Designing a minibinder against an Acinetobacter HTH iclR-type domain-containing protein

The binder covered a largely helical surface of this Acinetobacter HTH iclR-type domain-containing protein, where a patch of phenylalanines and tyrosines lay beside a run of lysines and arginines. All structures described here, and every gain, loss or lack of change in binding, were computed rather than measured.

Target sequence: MIKPIRKKLKFVHAFDCFAQIIGLALKTNGRIWSRGVSEHTGVCIRSAQRYLAQLEDYGYLYSDKNTPCGYRPTAKTKQLFEVRG

Starting binder, 71 residues: SGLSADEILNLRKEVAREKGADEFLRIVEEIANDDDGDDDDDDDEADAIMRQLFSISPEVAEEAFRQMLNS

Predicted starting complex, target first:
Amino acid sequence: MIKPIRKKLKFVHAFDCFAQIIGLALKTNGRIWSRGVSEHTGVCIRSAQRYLAQLEDYGYLYSDKNTPCGYRPTAKTKQLFEVRG
Amino acid sequence: SGLSADEILNLRKEVAREKGADEFLRIVEEIANDDDGDDDDDDDEADAIMRQLFSISPEVAEEAFRQMLNS
């Protein structure tokens, strides 16, 4: 019972983190970055950096060229998920 | 002690019931079962499943995100 559940729990945790990061990006006036994501989701900085890069690869965030690298929601993300208010 | 697998599954089921996230979870299980079960790190395997999901059925994932963001 535990063998496939552990693999699925890791995926579900990452998927849940993606949802939290997208929500953070949409409610933040400005860019987000790994420290804020780590504080919001509870994952370590290294995982936060990895998730941000993945969300960019999937087209939900885009990075700026600054250092440290910040992220903003893409137009697609705003059209899909933004709540008016 | 800590979160159980049953508690996590119950939370996912409640989120999933609202708008077809059950279908998303079925697709994820099919992808995970189709994967050969390598000796790779658990994070690497989860990343591979995630990549397959967004390559094959991003619309299902996006609907699940929408439900999670609205709850």

At the start, Met50 and Phe54 on the binder's third helix and Phe65 and Met68 on its fourth covered the aromatic patch around target Phe15 and Phe18. Binder Asp42, Asp43 and Asp47 formed salt bridges with target Arg6, Lys10 and Arg50, respectively. Each round applied swaps to the reference, meaning the best design so far.

Round 1 tried F24G+R51K+R66M+M68E, and predicted binding was much weaker. The variant could not be placed reliably on the target. In the reference, binder Phe24 and Met68 both lay against target Phe15, and binder Arg66 hydrogen-bonded to the backbone of target Leu80. Removing a ring and putting a charge beside Phe15 probably spoiled that hydrophobic cover, though no swap was tested alone.

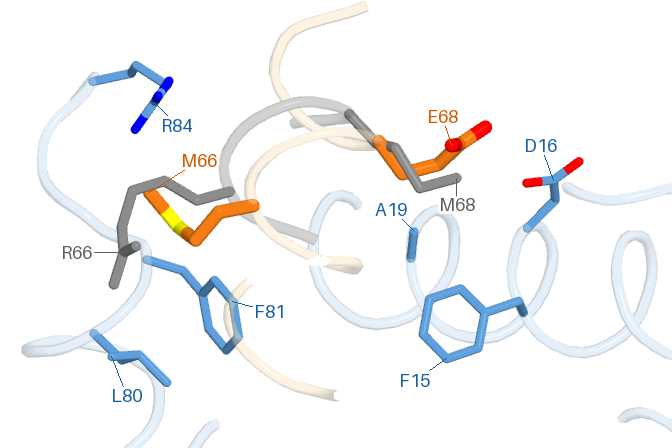
M68E and R66M near target Phe15, Asp16, Leu80 and Phe81, with old side chains gray, new ones orange and target residues blue. The close-ups each come from a single predicted structure, whose polar contacts are dashed; the discussion ignores those that don't recur across predictions.

In round 2, R12K+R66Q also made predicted binding much weaker, leaving no dependable model of the complex. Binder Arg12 had held no steady contact, whereas Arg66 had engaged target Leu80 and Phe81. That makes the shorter, uncharged glutamine the likelier cause, although an indirect effect of Lys12 remains possible.

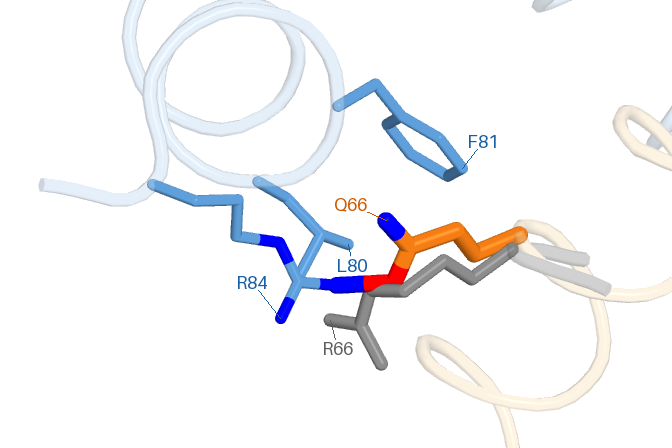
R66Q beside target Leu80, Phe81 and Arg84.

Round 3 combined E45D+E62D+F65D+L69I and gave much weaker predicted binding, with the binder's position uncertain. Its Phe65 had sat among target Phe15, Phe18, Ala19, Ile22 and Phe81, where burying an aspartate should be costly. Shortening binder Glu62 may also have broken its hydrogen bond to target Tyr60.

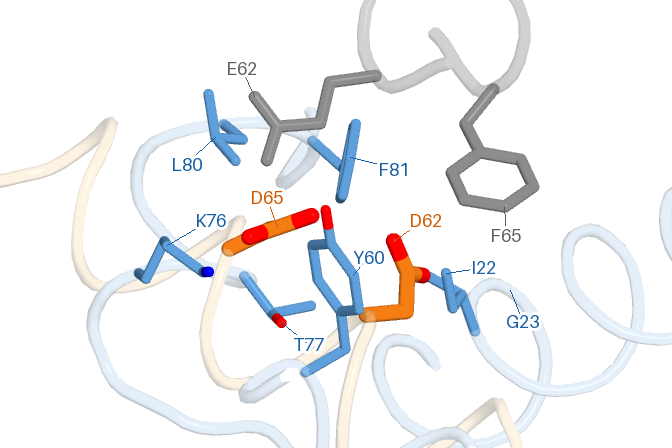
F65D and E62D overlaid on the reference pose, near target Ile22, Tyr60, Leu80 and Phe81.

With D35G+D47N in round 4, predicted binding was weaker. Binder position 35, in the loop before the third helix, only grazed target Lys7 in either form. Binder Asn47 kept the hydrogen bond to target Gln54 but lost the salt bridge to Arg50, suggesting that the charge contributed something a neutral amide could not.

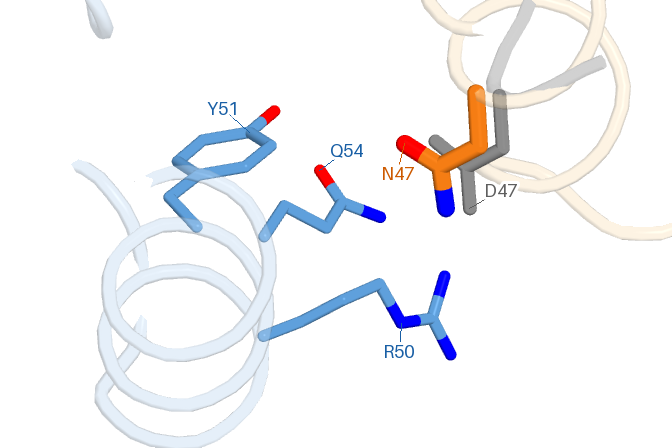
D47N with target Arg50, Tyr51 and Gln54.

Round 5 introduced R12H+A46N+P58I+E62D, for which predicted binding was far weaker. No trustworthy bound arrangement emerged. Binder Ala46 had fitted against target Lys10 and Phe11, a spot that may not accept a larger polar group. Binder Glu62 was again shortened, but the accompanying swaps obscured its part.

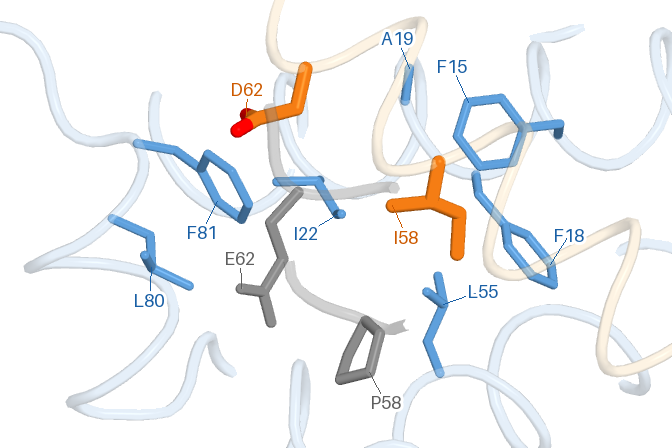
E62D and P58I superimposed on the reference pose, with target Phe18, Ile22, Leu80 and Phe81.

Round 6, F24Y+D42S, gave stronger predicted binding and became the reference. Binder Ser42 gave up a salt bridge to target Arg6 and hydrogen-bonded to Lys10, while binder Tyr24 no longer rested steadily on target Phe15. Elsewhere, binder Ser1, Ala5 and Asp6 picked up target Asp16, Val12 and Lys8, respectively, as second-helix Val28 and Glu29 lost contacts. The gain may have come from this shift toward the binder's first helix.

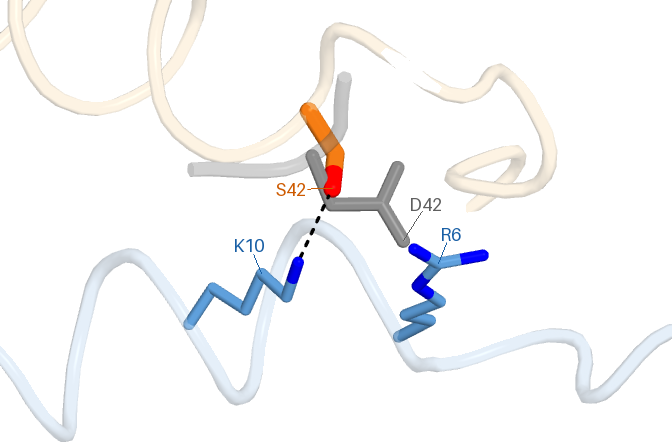
D42S beside target Arg6 and Lys10.

R12Q+D38E followed in round 7; predicted binding was much stronger, and both swaps were carried forward. Binder Arg12 had by now settled against target Phe11 and Phe15, and glutamine kept both contacts, perhaps suiting a positively charged target better. Binder position 38 had no steady partner before or after. Binder Ile8 also reached target Phe15, and binder Asp43 added a salt bridge to target Arg50, although Ser42 lost its hydrogen bond. Neither swap could be credited alone.

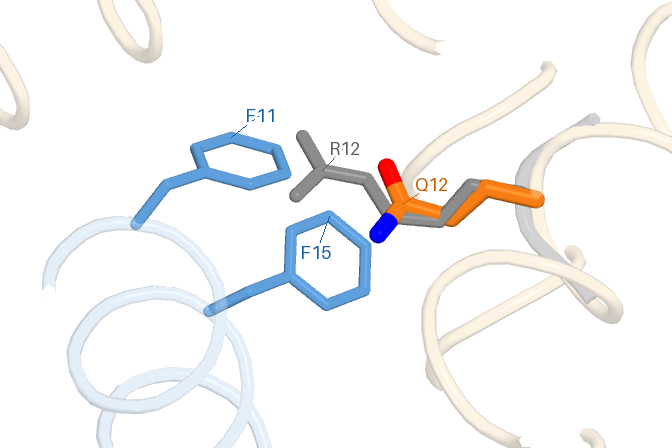
R12Q against target Phe11 and Phe15.

Round 8 tested L9F+E38F+D43A+L69H, and predicted binding came out much weaker, with no reliable placement. Alanine removed the charge that binder Asp43 had offered target Lys10 and Arg50. Binder Leu9 had lain against target Lys8, Phe11 and Val12, and binder Leu69 against target Phe81, so extra bulk at the former or polarity at the latter could also have hurt.

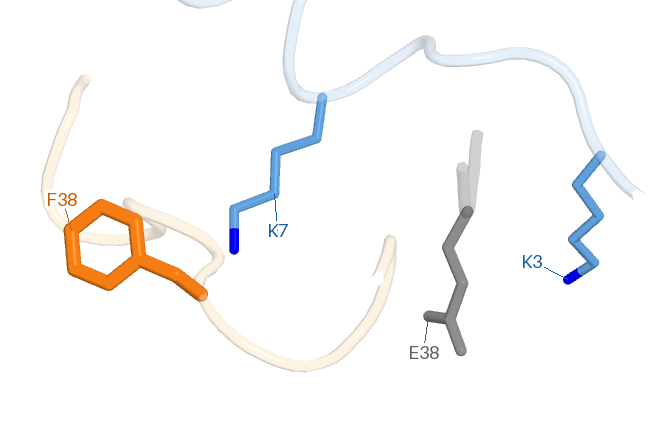
E38F laid onto the reference pose near target Lys3 and Lys7.

In round 9, D39N+F65M left predicted binding about the same, and the reference stood. Binder Met65 reached the same target residues as the phenylalanine, while position 39 stayed free of steady contact. A flexible hydrophobic chain could apparently stand in for the ring.

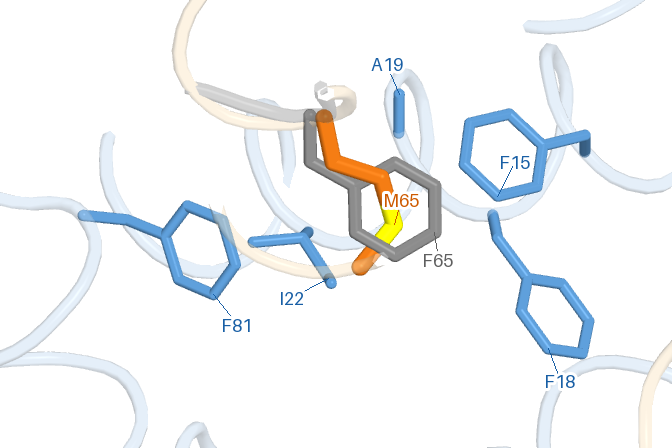
F65M among target Phe15, Phe18, Ala19, Ile22 and Phe81.

Round 10 brought D34A+D35P+D39E+F54M, which strengthened predicted binding and became the reference. Binder Met54 stayed on target Tyr58 and Tyr60 but let go of Phe18, and binder Ala34 lost the salt bridge to target Lys7. Pro35 and Glu39 in the binder loop made little contact, yet nearby Asp41 gained packing against target Lys8 and Lys10 and a hydrogen bond to the Lys10 backbone. A reshaped loop could explain the gain, but the swaps were not separated.

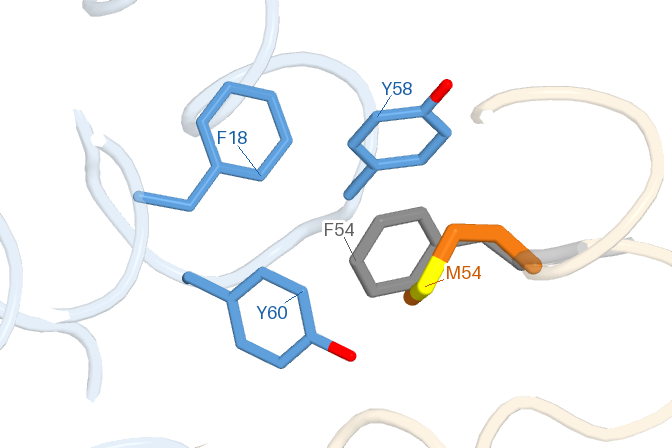
F54M with target Phe18, Tyr58 and Tyr60.

D36E+S42A, in round 11, made no real difference to predicted binding and was not kept. Binder Asp36 had rested on target Ile2 and Pro4, whereas glutamate only skimmed that segment. Binder Ala42 met target Arg6. Binder Asp41 lost its recent contacts, possibly offset by new packing from its neighbors Asp43 and Glu45.

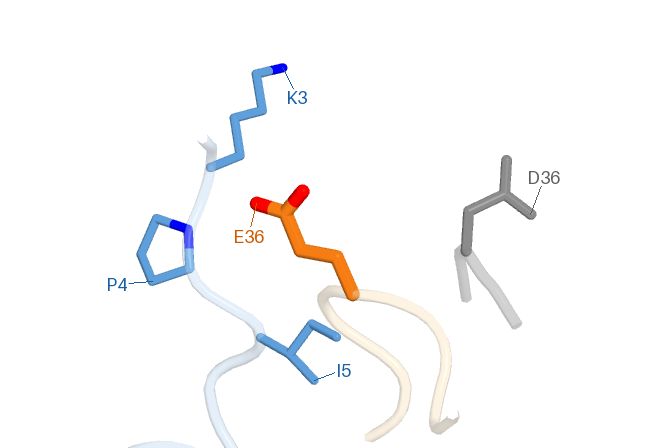
D36E near target Lys3, Pro4 and Ile5, with the old binder laid onto the new pose.

Round 12 paired Q12V+A34Q, and predicted binding weakened. Binder Val12 still touched target Phe15, and position 34 remained without a steady partner. However, binder Ile8 lost target Phe15, and binder Asp41 lost part of its hold. Valine, branched close to the backbone, may have sat less well in the first helix.

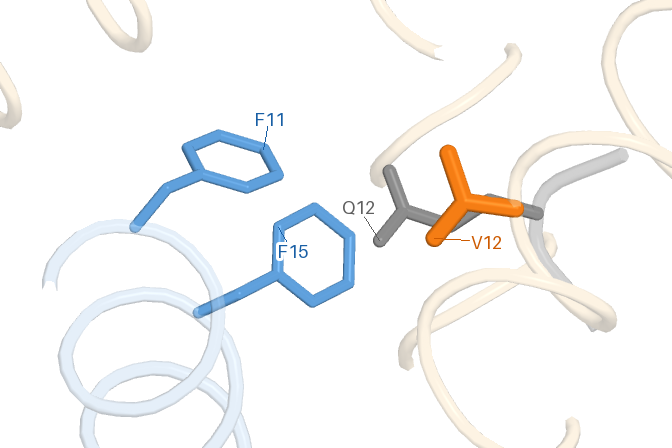
Q12V beside target Phe11 and Phe15.

For S1Y+E38D in round 13, predicted binding was much weaker. Binder Tyr1 kept the backbone hydrogen bond to target Asp16 and lay against Ala19 and Gln20, but the serine's additional bond to Asp16 disappeared. In the binder loop, Asp38 lost a faint touch on target Lys7, and Asp41 lost contacts with target Lys8 and Lys10. Either swap could have been responsible, particularly as E38D undid part of round 7.

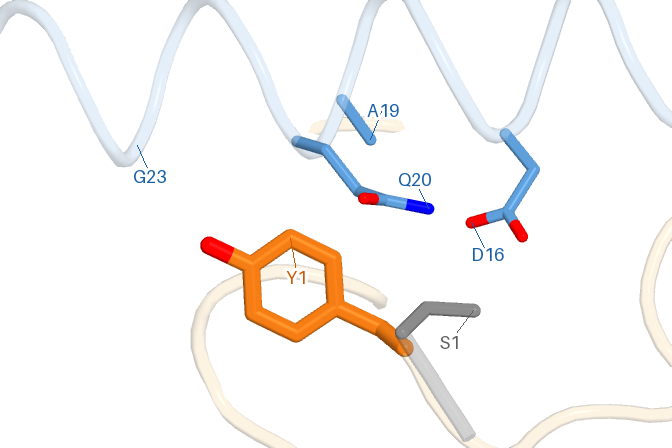
S1Y with target Asp16, Ala19, Gln20 and Gly23.

Round 14, I31V+D41G, left predicted binding essentially unchanged and the reference in place. Binder Val31 retained the second helix's packing on target Lys8 and Phe11. Binder Gly41 lost the aspartate's hydrogen bonds to the backbone of target Lys10 and Phe11. Those bonds thus seemed dispensable, which cautions against explaining earlier rounds through Asp41 alone.

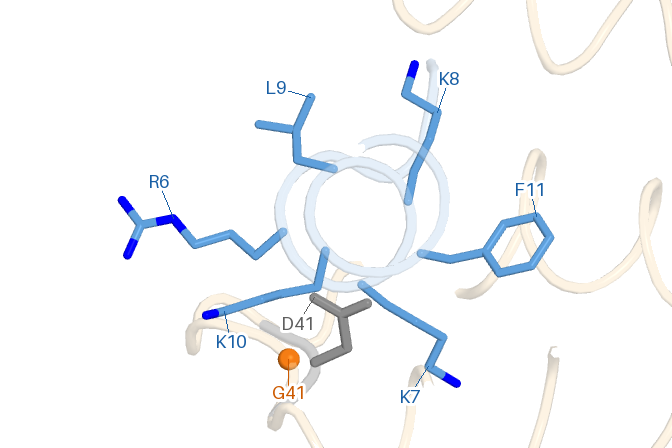
D41G alongside the target segment from Arg6 to Phe11.

In round 15, Q12N+Y24F+M50R+R66H produced far weaker predicted binding, and the complex could not be modelled with confidence. Binder Met50 had nestled among target Phe11, Ala14, Phe15, Phe18 and Tyr58, a poor setting for a charged arginine. That was a plausible cause, though binder Gln12 and Arg66, which touched target Phe15 and Phe81 respectively, changed too.

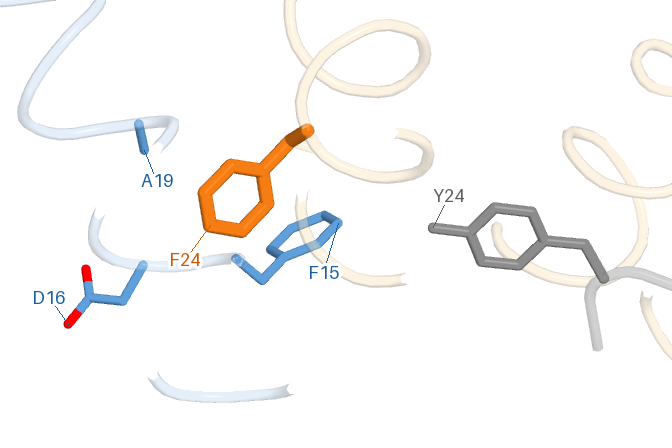
Y24F overlaid on the reference pose, near target Phe15, Asp16 and Ala19.

Round 16 tried D6S+R51Y; predicted binding held level, and neither swap was retained. Binder position 51 hydrogen-bonded to target Tyr58 through its own backbone, which presumably let the side chain vary. Binder Asp6 had only brushed target Ile5 and Arg6 in this reference, so serine gave up little.

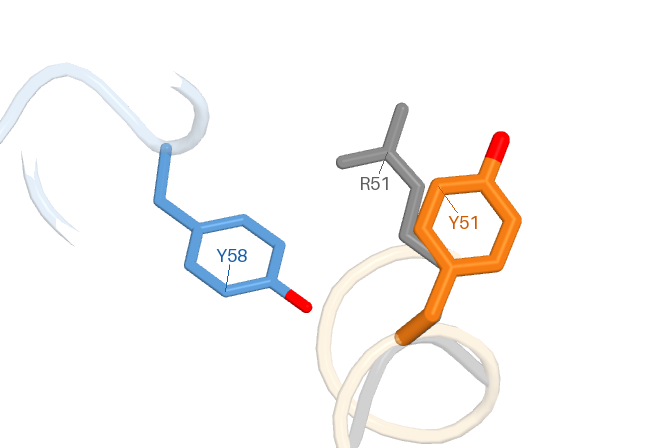
R51Y next to target Tyr58.

With A32Y+G37I in round 17, predicted binding was again similar, so the reference remained. Binder position 32 had no steady contact with either side chain, and Ile37 lost only a glancing approach to target Lys7. The added bulk apparently stayed outside the interface.

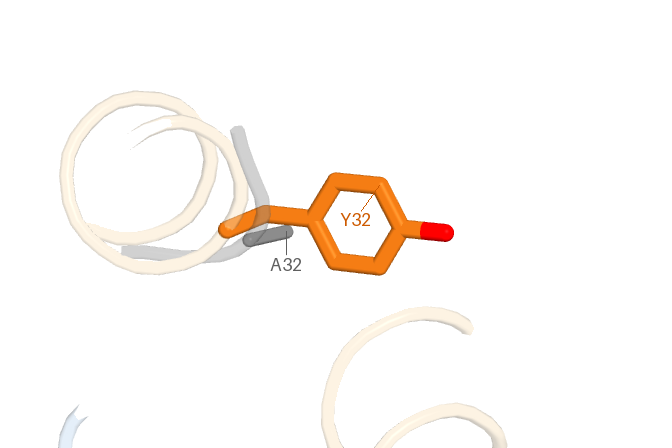
A32Y, with no target residue close enough to be drawn.

Round 18 lengthened two acids, D41E+D43E, without appreciably changing predicted binding, and was set aside. Binder Glu41 preserved the hydrogen bonds to the target backbone at Lys10 and Phe11. Binder Glu43 kept the salt bridge to target Arg50 but not to Lys10, suggesting that the Arg50 pairing sufficed.

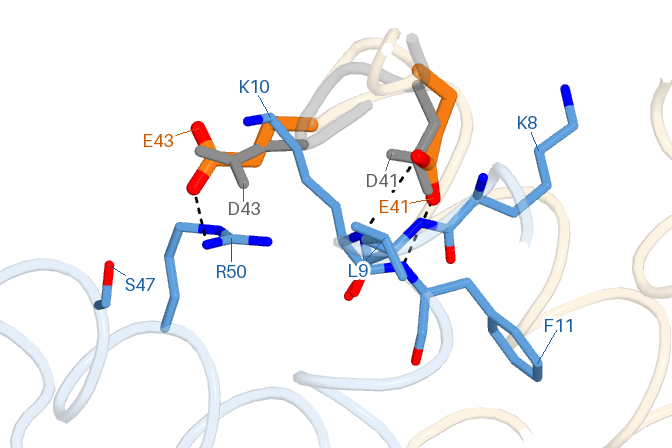
D41E and D43E with target Lys8, Lys10, Phe11 and Arg50.

Round 19 applied Y24W+A32Y+G37E+I49L, and predicted binding roughly matched the reference, which was kept. Binder Trp24 reached target Phe15, binder Tyr32 met target Ile5, and binder Leu49 added target Lys8 to its Phe11 contact. Binder Asp43 lost its bridge to target Lys10. The contacts did not explain why the extra packing brought no gain.

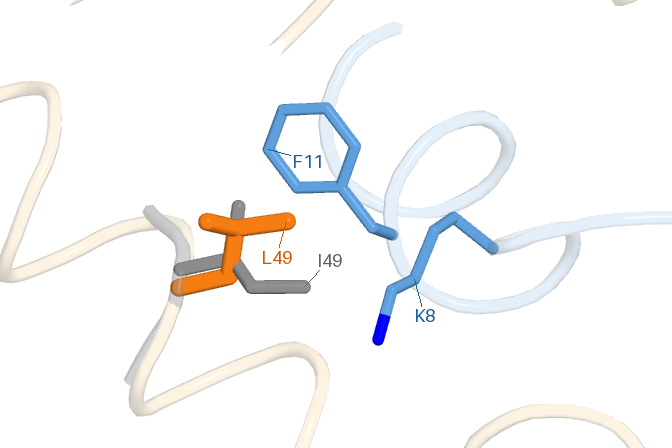
I49L against target Lys8 and Phe11.

The best design overall came from round 10 and carried R12Q+F24Y+D34A+D35P+D38E+D39E+D42S+F54M. Its predicted binding was much stronger than the starting binder's, and its interface was modelled with confidence.

Final sequence: SGLSADEILNLQKEVAREKGADEYLRIVEEIANAPDGEEDDSDDEADAIMRQLMSISPEVAEEAFRQMLNS

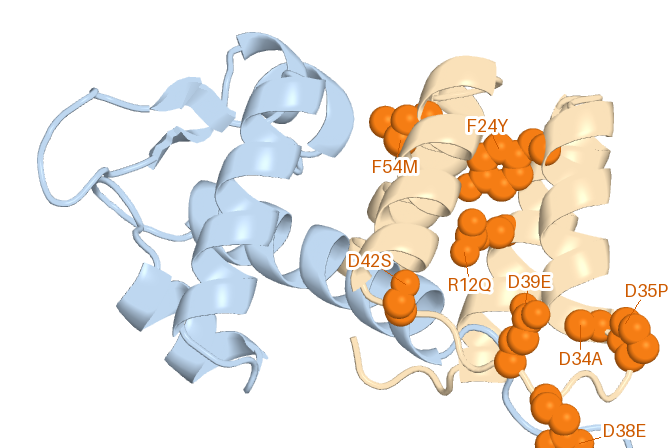
The whole final complex, with the target pale blue, the binder pale orange and side chains that differ from the start as orange spheres.

Taken together, the predictions favored hydrophobic cover over target Phe11, Phe15, Phe18 and Phe81. Binder Met50 and Phe65 formed its center, supported by Ala46, Ile49, Met68 and Leu69, with Met54 on target Tyr58 and Tyr60; methionine also served at 65. At the rim, the favored binder had acids at 43 and 47 for target Arg50, Glu62 for target Tyr60 and Arg66 beside target Phe81. Its N-terminal end offered Ser1 to target Asp16, and Ile8 and a neutral Gln12 to target Phe15.

The predictions argued against charges at binder positions 50, 65 and 68, neutralizing 43 or 47, shortening Glu62, and replacing Ser1, Gln12 or Arg66, although each warning rested on combined swaps. Much of the binder loop tolerated change, but both variants that replaced Glu38 had much weaker predicted binding, so it deserves caution despite making little contact. Extra bulk at the edge of the interface brought no predicted benefit.